Biochemist: The target is regulatory protein RecX, from unclassified Gammaproteobacteria: MRRRRPDRRPRSEATAPDDPDAARLAALKLLNRRDYCAAELSARLAERGFAAPAAQAAIDGLVRERLVDDERFVEYYVRAHAERGQGPVRIAHELKELGVAQDLVERAVDASDGRWRERCVALRRRRFGEQPPSEWKERGRQARFLTYRGFSAEQVRAALGNDIGLDE

The starting design is an 81-residue minibinder: SPKKILAVLLEDYHNKRQLYIDLKNGTYKYDDDDDDGDLSDEDREKQRKMAIEYLENKLEIYEKLIEEQKKKVKEEEERQQ

Modelled complex:
Amino acid sequence: MRRRRPDRRPRSEATAPDDPDAARLAALKLLNRRDYCAAELSARLAERGFAAPAAQAAIDGLVRERLVDDERFVEYYVRAHAERGQGPVRIAHELKELGVAQDLVERAVDASDGRWRERCVALRRRRFGEQPPSEWKERGRQARFLTYRGFSAEQVRAALGNDIGLDE
Amino acid sequence: SPKKILAVLLEDYHNKRQLYIDLKNGTYKYDDDDDDGDLSDEDREKQRKMAIEYLENKLEIYEKLIEEQKKKVKEEEERQQ
């Protein structure tokens, strides 16, 4: 006979799962802690037991009031994560996983923007020093780090330098 | 209820206003949320300015909503005399 795991239950269950005003109050408490995009806030209300229509009505009201604003959320998210050394491929993926609309992600994170290349160069220099790597093993190590941070292959190549002397 | 909603709005407004004051005065203690700990002073100043601008926008929204919610609370109190 197995015991149920008590810590797998939601932190709280909704008292009135179909009540948009109760959903609104719950959403306001979540927003007190940090900003949310609409899709993430919807997921958090569902975890708390609110039915989708009640959660959506609450979110629609918060959007009209500007307490929820996906463009503001994305602008802040992109700038904060870029300043922490994350690249555009990772940032775009994370925003899509949160449920941000694809057209908004594409407008906010343009990987072809030369500023991403400059950020990749700066991150490499800050983490590994001014001198580009000359050895193949070290080039590979730095490339994997920059790729993990979410920079494109072109941005990584630019940060490592154009020295491919073995092929030329 | 209108009173519960007003209380939540006021709590969040108070917290954000205090953070805004701390950021403007330079008394905010930054968390080390940079894994490698090598943010430059210029990058930290950009983050401070971005946070101030964000908070100015949010505080203005909360001020409007609090005034609207106070009216709803007053109307409910008048109905119940």

Where does it sit?

Structural biologist: Binder helix 1 lies against target Leu25, Leu28, Lys29 and Asn32. Helix 2 runs from target Glu83 past Tyr76 to Leu67, and the intervening loop reaches target Arg127 and Arg149. All structures and binding outcomes here are computed, not measured.

Biochemist: Tell me if N15L/D36E/D38E/I61Y compromises binding.

Structural biologist: Binder Asn15 grazes target Asn32. In the loop, Asp36 forms salt bridges with target Arg127 and Arg149, while Asp38 skims Arg126 and Arg127. Helix 2's Ile61 rests on target Arg66 and Leu67. Predicted binding is severely compromised. No reliable placement emerges, and no single substitution can be blamed.

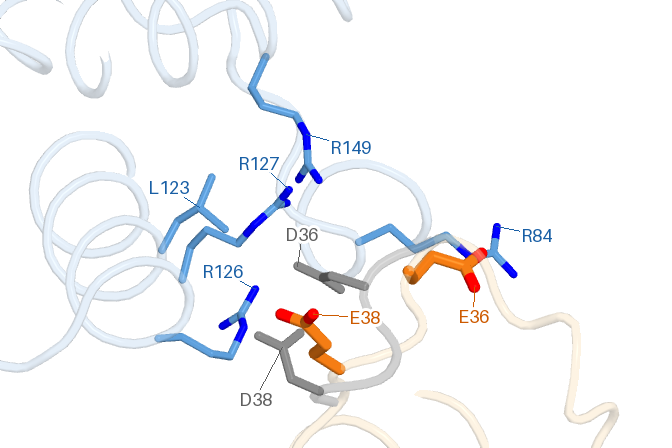
D36E/D38E overlaid on the earlier pose, with old side chains gray, new ones orange, and target Arg126, Arg127 and Arg149 blue. Throughout, dashed lines are the polar contacts of just the one model drawn; the text goes by what most predictions agree on, which may be fewer bonds.

Biochemist: What's the binding verdict on V8K/L9A?

Structural biologist: In helix 1, Val8 nestles against target Leu25, Leu28 and Lys29, and Leu9 brushes Leu28. The prediction is unfavorable: far weaker binding, with an uncertain pose. Lysine probably suits this greasy patch poorly, and alanine offers less hydrophobic surface.

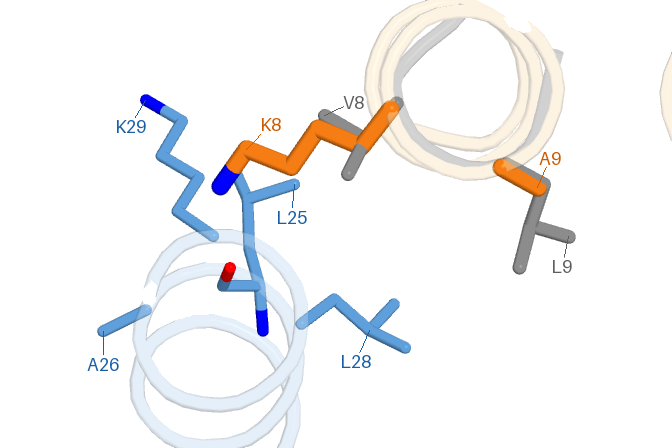
V8K/L9A overlaid on the earlier pose, beside target Leu25, Leu28 and Lys29.

Biochemist: Does binding get worse or better with D38Q/L65F?

Structural biologist: Binder Asp38 skims target Arg126 and Arg127; helix 2's Leu65 sits against target Glu65 and Leu67. Much worse, the prediction says. There is no dependable pose, though phenylalanine may be too bulky here.

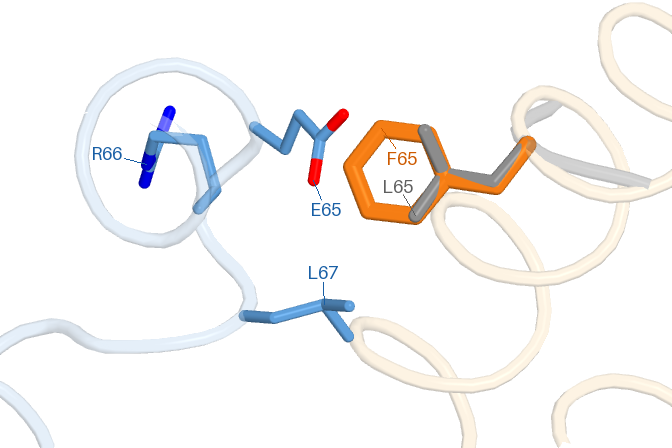
L65F overlaid on the earlier pose, beside target Glu65, Arg66 and Leu67.

Biochemist: Tell me whether Q47N/K58Y compromises binding.

Structural biologist: On helix 2, Gln47 grazes target Glu83 and Arg84, and Lys58 lies near the similarly charged target Arg72. Yes, modelled binding is compromised. Removing that repulsion sounds helpful, and the uncertain pose leaves the loss unexplained.

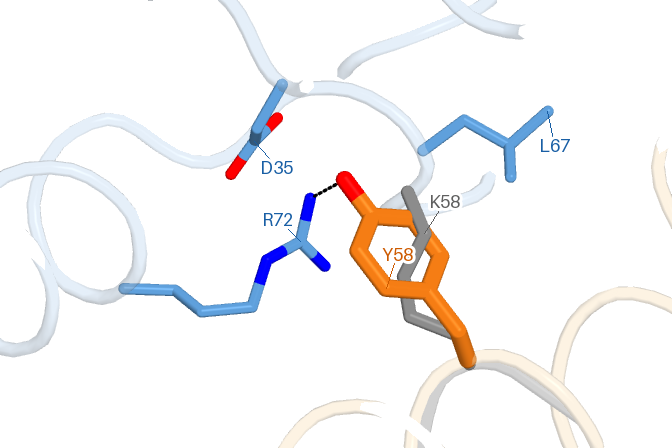
K58Y with target Asp35, Leu67 and Arg72.

Biochemist: What's the verdict on Y54K/I61Q?

Structural biologist: Helix 2's Tyr54 hydrogen-bonds to target Asp35 and leans on Arg72; binder Ile61 covers target Arg66 and Leu67. Unfavorable: weaker predicted binding. Lys54 now meets target Tyr76, Gln61 hydrogen-bonds to target Arg66's backbone, and binder Asn57 gains a hydrogen bond to Tyr76. These apparently cannot replace the tyrosine's contacts and the packing against Leu67.

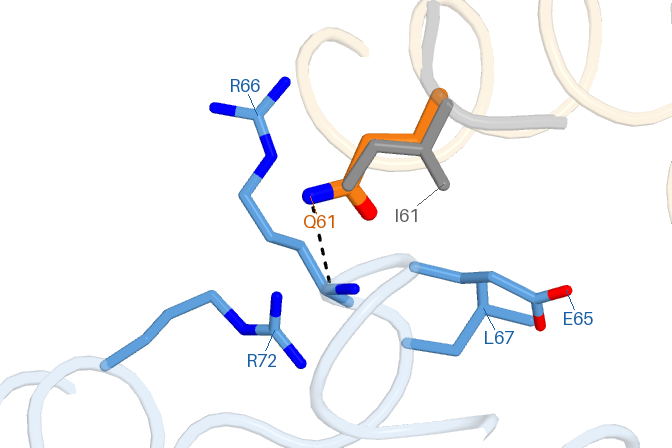
I61Q with target Arg66 and Leu67.

Biochemist: Is binding worse or better with K16E/Q47R?

Structural biologist: Helix 1's Lys16 lightly contacts target Leu31 and Asn32, as binder Gln47 does target Glu83 and Arg84. Worse, by the prediction. The placement is unclear, but Arg47 might be repelled by target Arg84.

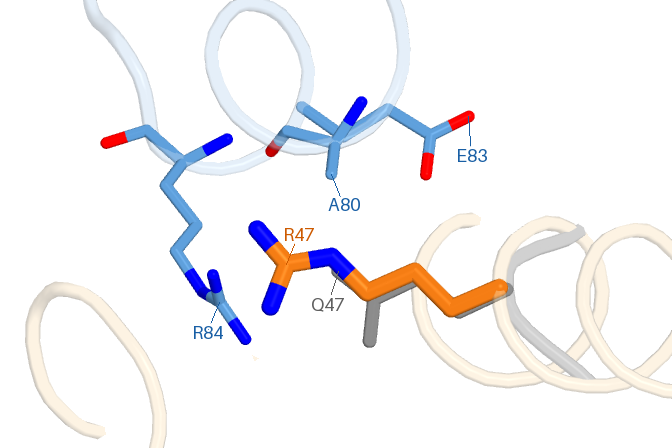
Q47R overlaid on the earlier pose, beside target Ala80, Glu83 and Arg84.

Biochemist: Tell me if I5Q/D43N compromises binding.

Structural biologist: Helix 1's Ile5 just reaches target Arg24, Leu25 and Leu28, and helix 2's Asp43 brushes target Glu83. No, predicted binding is about the same. Gln5 hydrogen-bonds to target Arg24, while Asn43 only grazes target Glu83 and Arg126. Both seem peripheral enough to accept an amide. The starting design stays.

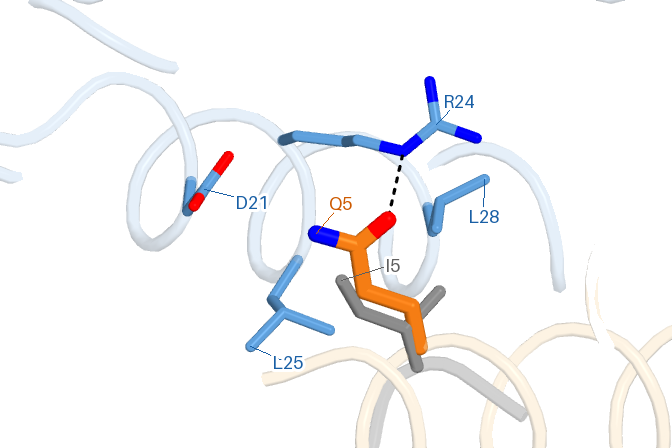
I5Q with target Arg24, Leu25 and Leu28.

Biochemist: What's the binding verdict on D36N/D38S/K58Y/L65V?

Structural biologist: Binder Asp36 and Asp38 face the target's arginine cluster, Lys58 its Arg72, and Leu65 its Glu65 and Leu67. Indifferent: no real change is predicted, so nothing carries forward. Both loop positions lose contact, but Tyr58 hydrogen-bonds to target Asp35 and the Leu67 backbone, and lies against Arg72. Val65 keeps leucine's partners, and binder Lys46 gains a salt bridge to target Glu83. Gains may offset losses.

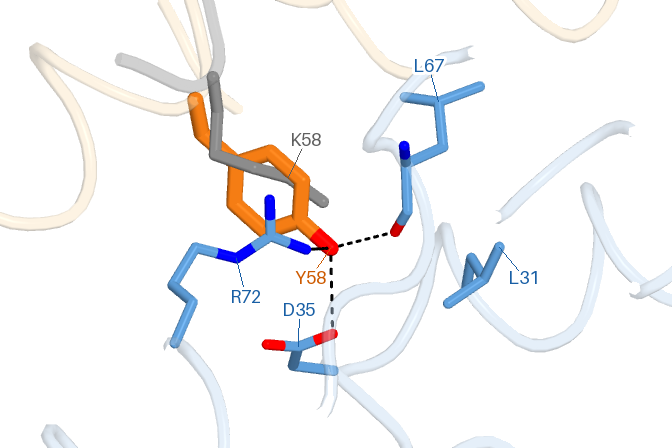
K58Y with target Leu31, Asp35, Leu67 and Arg72.

Biochemist: Does D36E/Q47V/K58V/E68K make binding worse or better?

Structural biologist: Binder Asp36 pairs with target Arg127 and Arg149, Gln47 skims target Glu83 and Arg84, and Lys58 neighbors target Arg72. Helix 2's Glu68 has no lasting partner. Most likely neither, by the prediction. Glu36 and both valines make only glancing contacts, Lys68 stays free, and binder Tyr54 loses its hydrogen bond. Less repulsion from Arg72 might compensate.

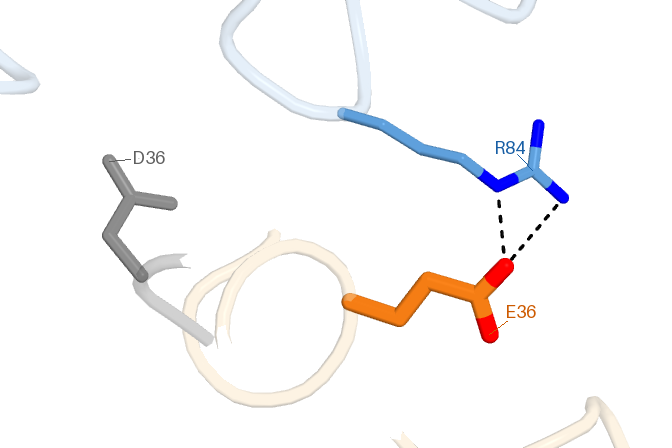
D36E near target Arg84, with the old binder overlaid on the new pose.

Biochemist: Tell me if I5W/K46H compromises binding.

Structural biologist: Binder Ile5 borders target Arg24, Leu25 and Leu28, and helix 2's Lys46 rests against target Glu83. Yes, predicted binding falls sharply, leaving no trustworthy pose. Tryptophan could crowd helix 1's seat, while histidine lacks lysine's reach and dependable charge.

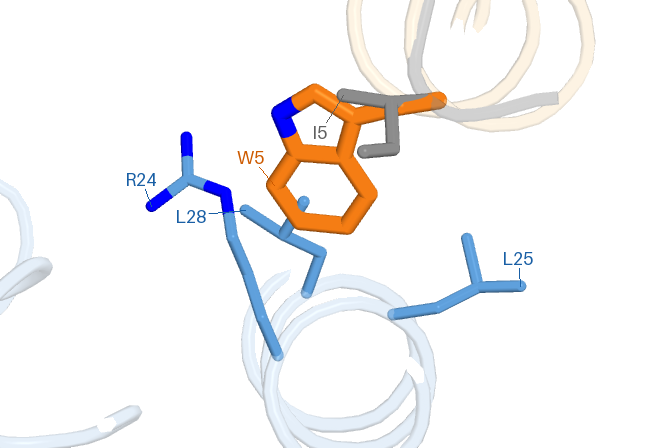
I5W overlaid on the earlier pose, beside target Arg24, Leu25 and Leu28.

Biochemist: What's the verdict on K16H/D38Q?

Structural biologist: Binder Lys16 brushes target Leu31 and Asn32, and Asp38 brushes target Arg126 and Arg127. Unfavorable: computed binding is weaker. Yet His16 settles against Asn32, Gln38's backbone hydrogen-bonds to Arg126, and binder Asp12 gains a hydrogen bond to Asn32. These contacts don't explain the decline.

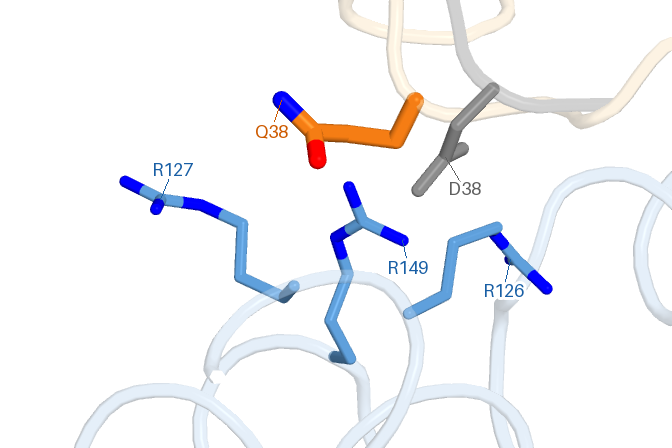
D38Q with target Arg126, Arg127 and Arg149.

Biochemist: Is binding worse or better with L9W/D12S?

Structural biologist: On helix 1, Leu9 grazes target Leu28 and Asp12 lies against target Asn32. Far worse is the expectation. The pose is unresolved, but tryptophan may be too large, or serine too short to reach Asn32.

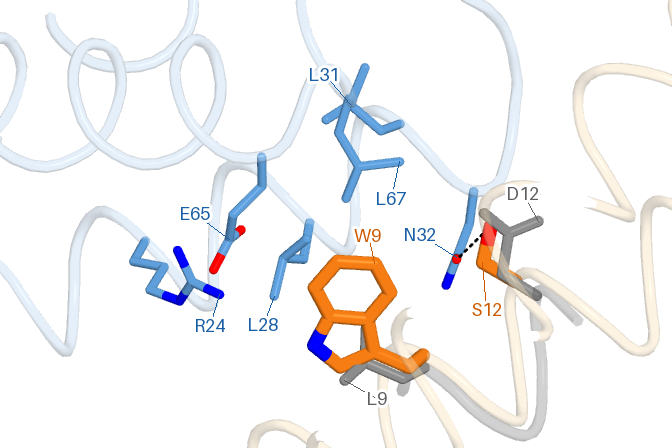
L9W/D12S with target Leu28, Leu31 and Asn32.

Biochemist: Tell me if Q47L/M50L compromises binding.

Structural biologist: Binder Gln47 skims target Glu83 and Arg84; Met50, a turn along helix 2, contacts target Tyr76, Arg79 and Ala80. It doesn't; it greatly strengthens predicted binding. Leu47 fits against target Ala80, Glu83 and Arg84, while Leu50 keeps methionine's partners. Leucine favors helices and probably suits the alanine and the carbon stems of those charged side chains. The substitutions share the credit, and this becomes the best design so far.

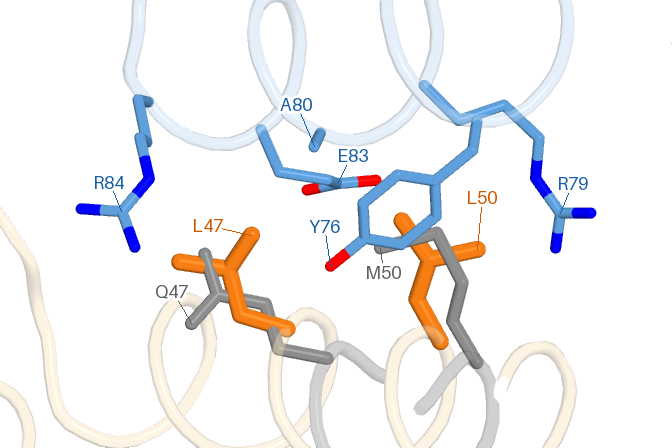
Q47L/M50L with target Tyr76, Arg79, Ala80, Glu83 and Arg84.

Biochemist: On that background, what's the verdict on D43I/N57P?

Structural biologist: In helix 2, Asp43 now forms a salt bridge with target Arg126 but sits near the negative Glu83, and Asn57 grazes target Arg72. Favorable: stronger modelled binding. Ile43 lies along Arg126, Pro57 has no steady partner, and binder Lys58 gains packing against Arg72. Trading repulsion for nonpolar contact may help, though proline, which usually disturbs helices, has an unclear role. Both substitutions carry forward.

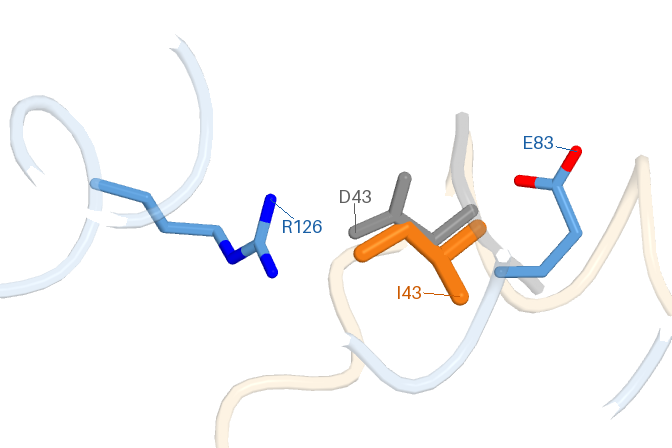
D43I with target Glu83 and Arg126.

Biochemist: Does binding get worse or better with K4E/G37D?

Structural biologist: Helix 1's Lys4 leans on target Leu25, and the loop's Gly37 makes no lasting contact. Neither, according to the prediction. Glu4 still meets Leu25 and Asp37 stays free, suggesting that position 4 uses its carbon stem more than its charge. Neither substitution is kept.

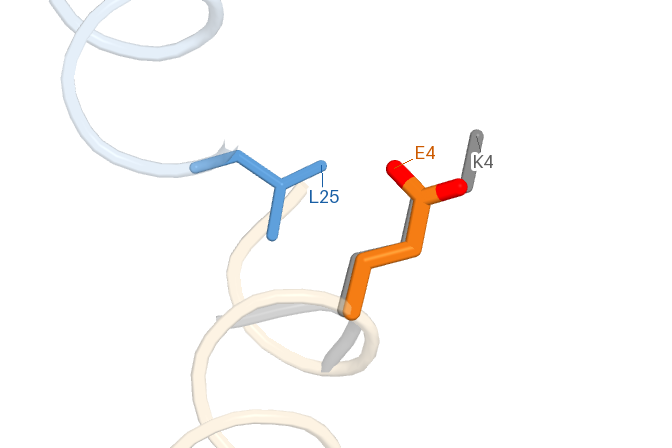
K4E with target Leu25.

Biochemist: Tell me whether S1M/D12N/N15S/Y30F compromises binding.

Structural biologist: The binder's terminal Ser1 has no steady partner, Asp12 touches target Asn32, Asn15 hydrogen-bonds to it, and the loop's Tyr30 brushes target Arg84. It doesn't; predicted binding strengthens. Met1 covers target Asp21, Ala22 and Leu25, and Asn12 hydrogen-bonds to target Asn32 and the Leu28 backbone. Ser15 and Phe30 make only light contact. Binder Lys16 gains a hydrogen bond to Asn32's backbone, while Lys58 loses both a salt bridge to target Asp35 and its repulsion from Arg72. Better anchoring of helix 1 is a plausible reason. All four join the best design so far.

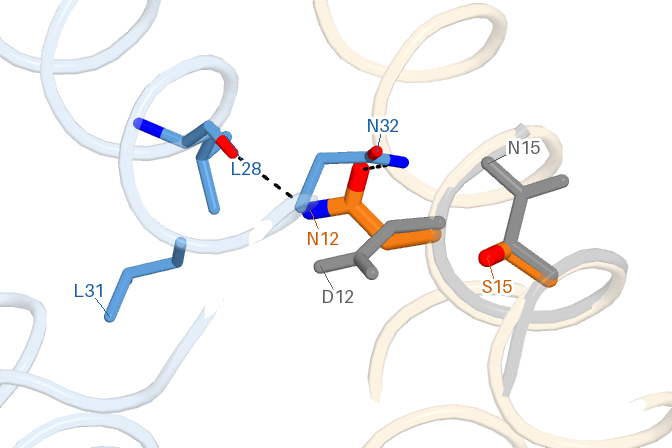
D12N/N15S with target Leu28, Leu31 and Asn32.

Biochemist: What's the binding verdict on K4S/L39I/E53Q/L65R?

Structural biologist: Binder Lys4 rests on target Leu25, and the loop's Leu39 grazes target Arg84. On helix 2, Glu53 pairs with target Arg79 near Glu75, and Leu65 covers target Glu65 and Leu67. Unfavorable: far weaker predicted binding, without a reliable pose. Losing the salt bridge and putting a charge against Leu67 could both contribute.

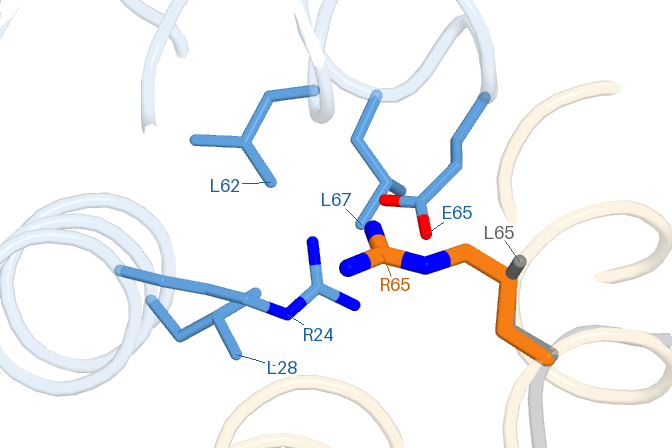
L65R overlaid on the earlier pose, beside target Arg24, Glu65 and Leu67.

Biochemist: Which design is best overall?

Structural biologist: The one combining Q47L/M50L, D43I/N57P and S1M/D12N/N15S/Y30F. Its interface is confidently modelled, and it is predicted to bind far better than the start: MPKKILAVLLENYHSKRQLYIDLKNGTYKFDDDDDDGDLSDEIREKLRKLAIEYLEPKLEIYEKLIEEQKKKVKEEEERQQ

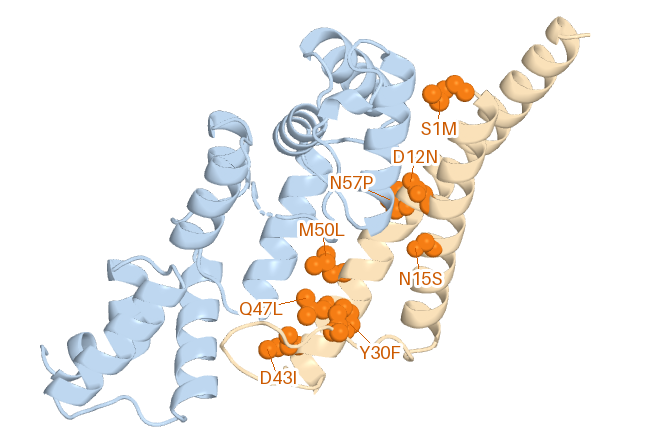
The final complex, with the target pale blue, the binder pale orange and substituted side chains as orange spheres.

Biochemist: So what does this target want from a binder?

Structural biologist: The predictions favor nonpolar packing along both helices, supported by polar contacts. At the helix 1 end, that means Met1, Val8 and Leu9 over the patch around target Leu25 and Leu28, with Asn12 hydrogen-bonding to target Asn32. On helix 2, it means Ile43 against target Arg126, Leu47 and Leu50 around target Ala80, and Ile61, Tyr62 and Leu65 around target Leu67.

The favored design also keeps binder Lys46 at target Glu83, Glu53 at target Arg79, and Tyr54 at target Asp35. Binder Asp36 pairs with the target's arginines, although some designs lose those bridges at no net predicted cost.

The predictions argue against positive charge at binder positions 8, 47, 54 and 65, and against large aromatics at 5, 9, 61 and 65. Each of those came with other substitutions, so these warnings are inferences. Extra hydrogen bonds alone don't ensure better predicted binding; the favored designs preserve the existing nonpolar contacts and extend them with medium-sized side chains.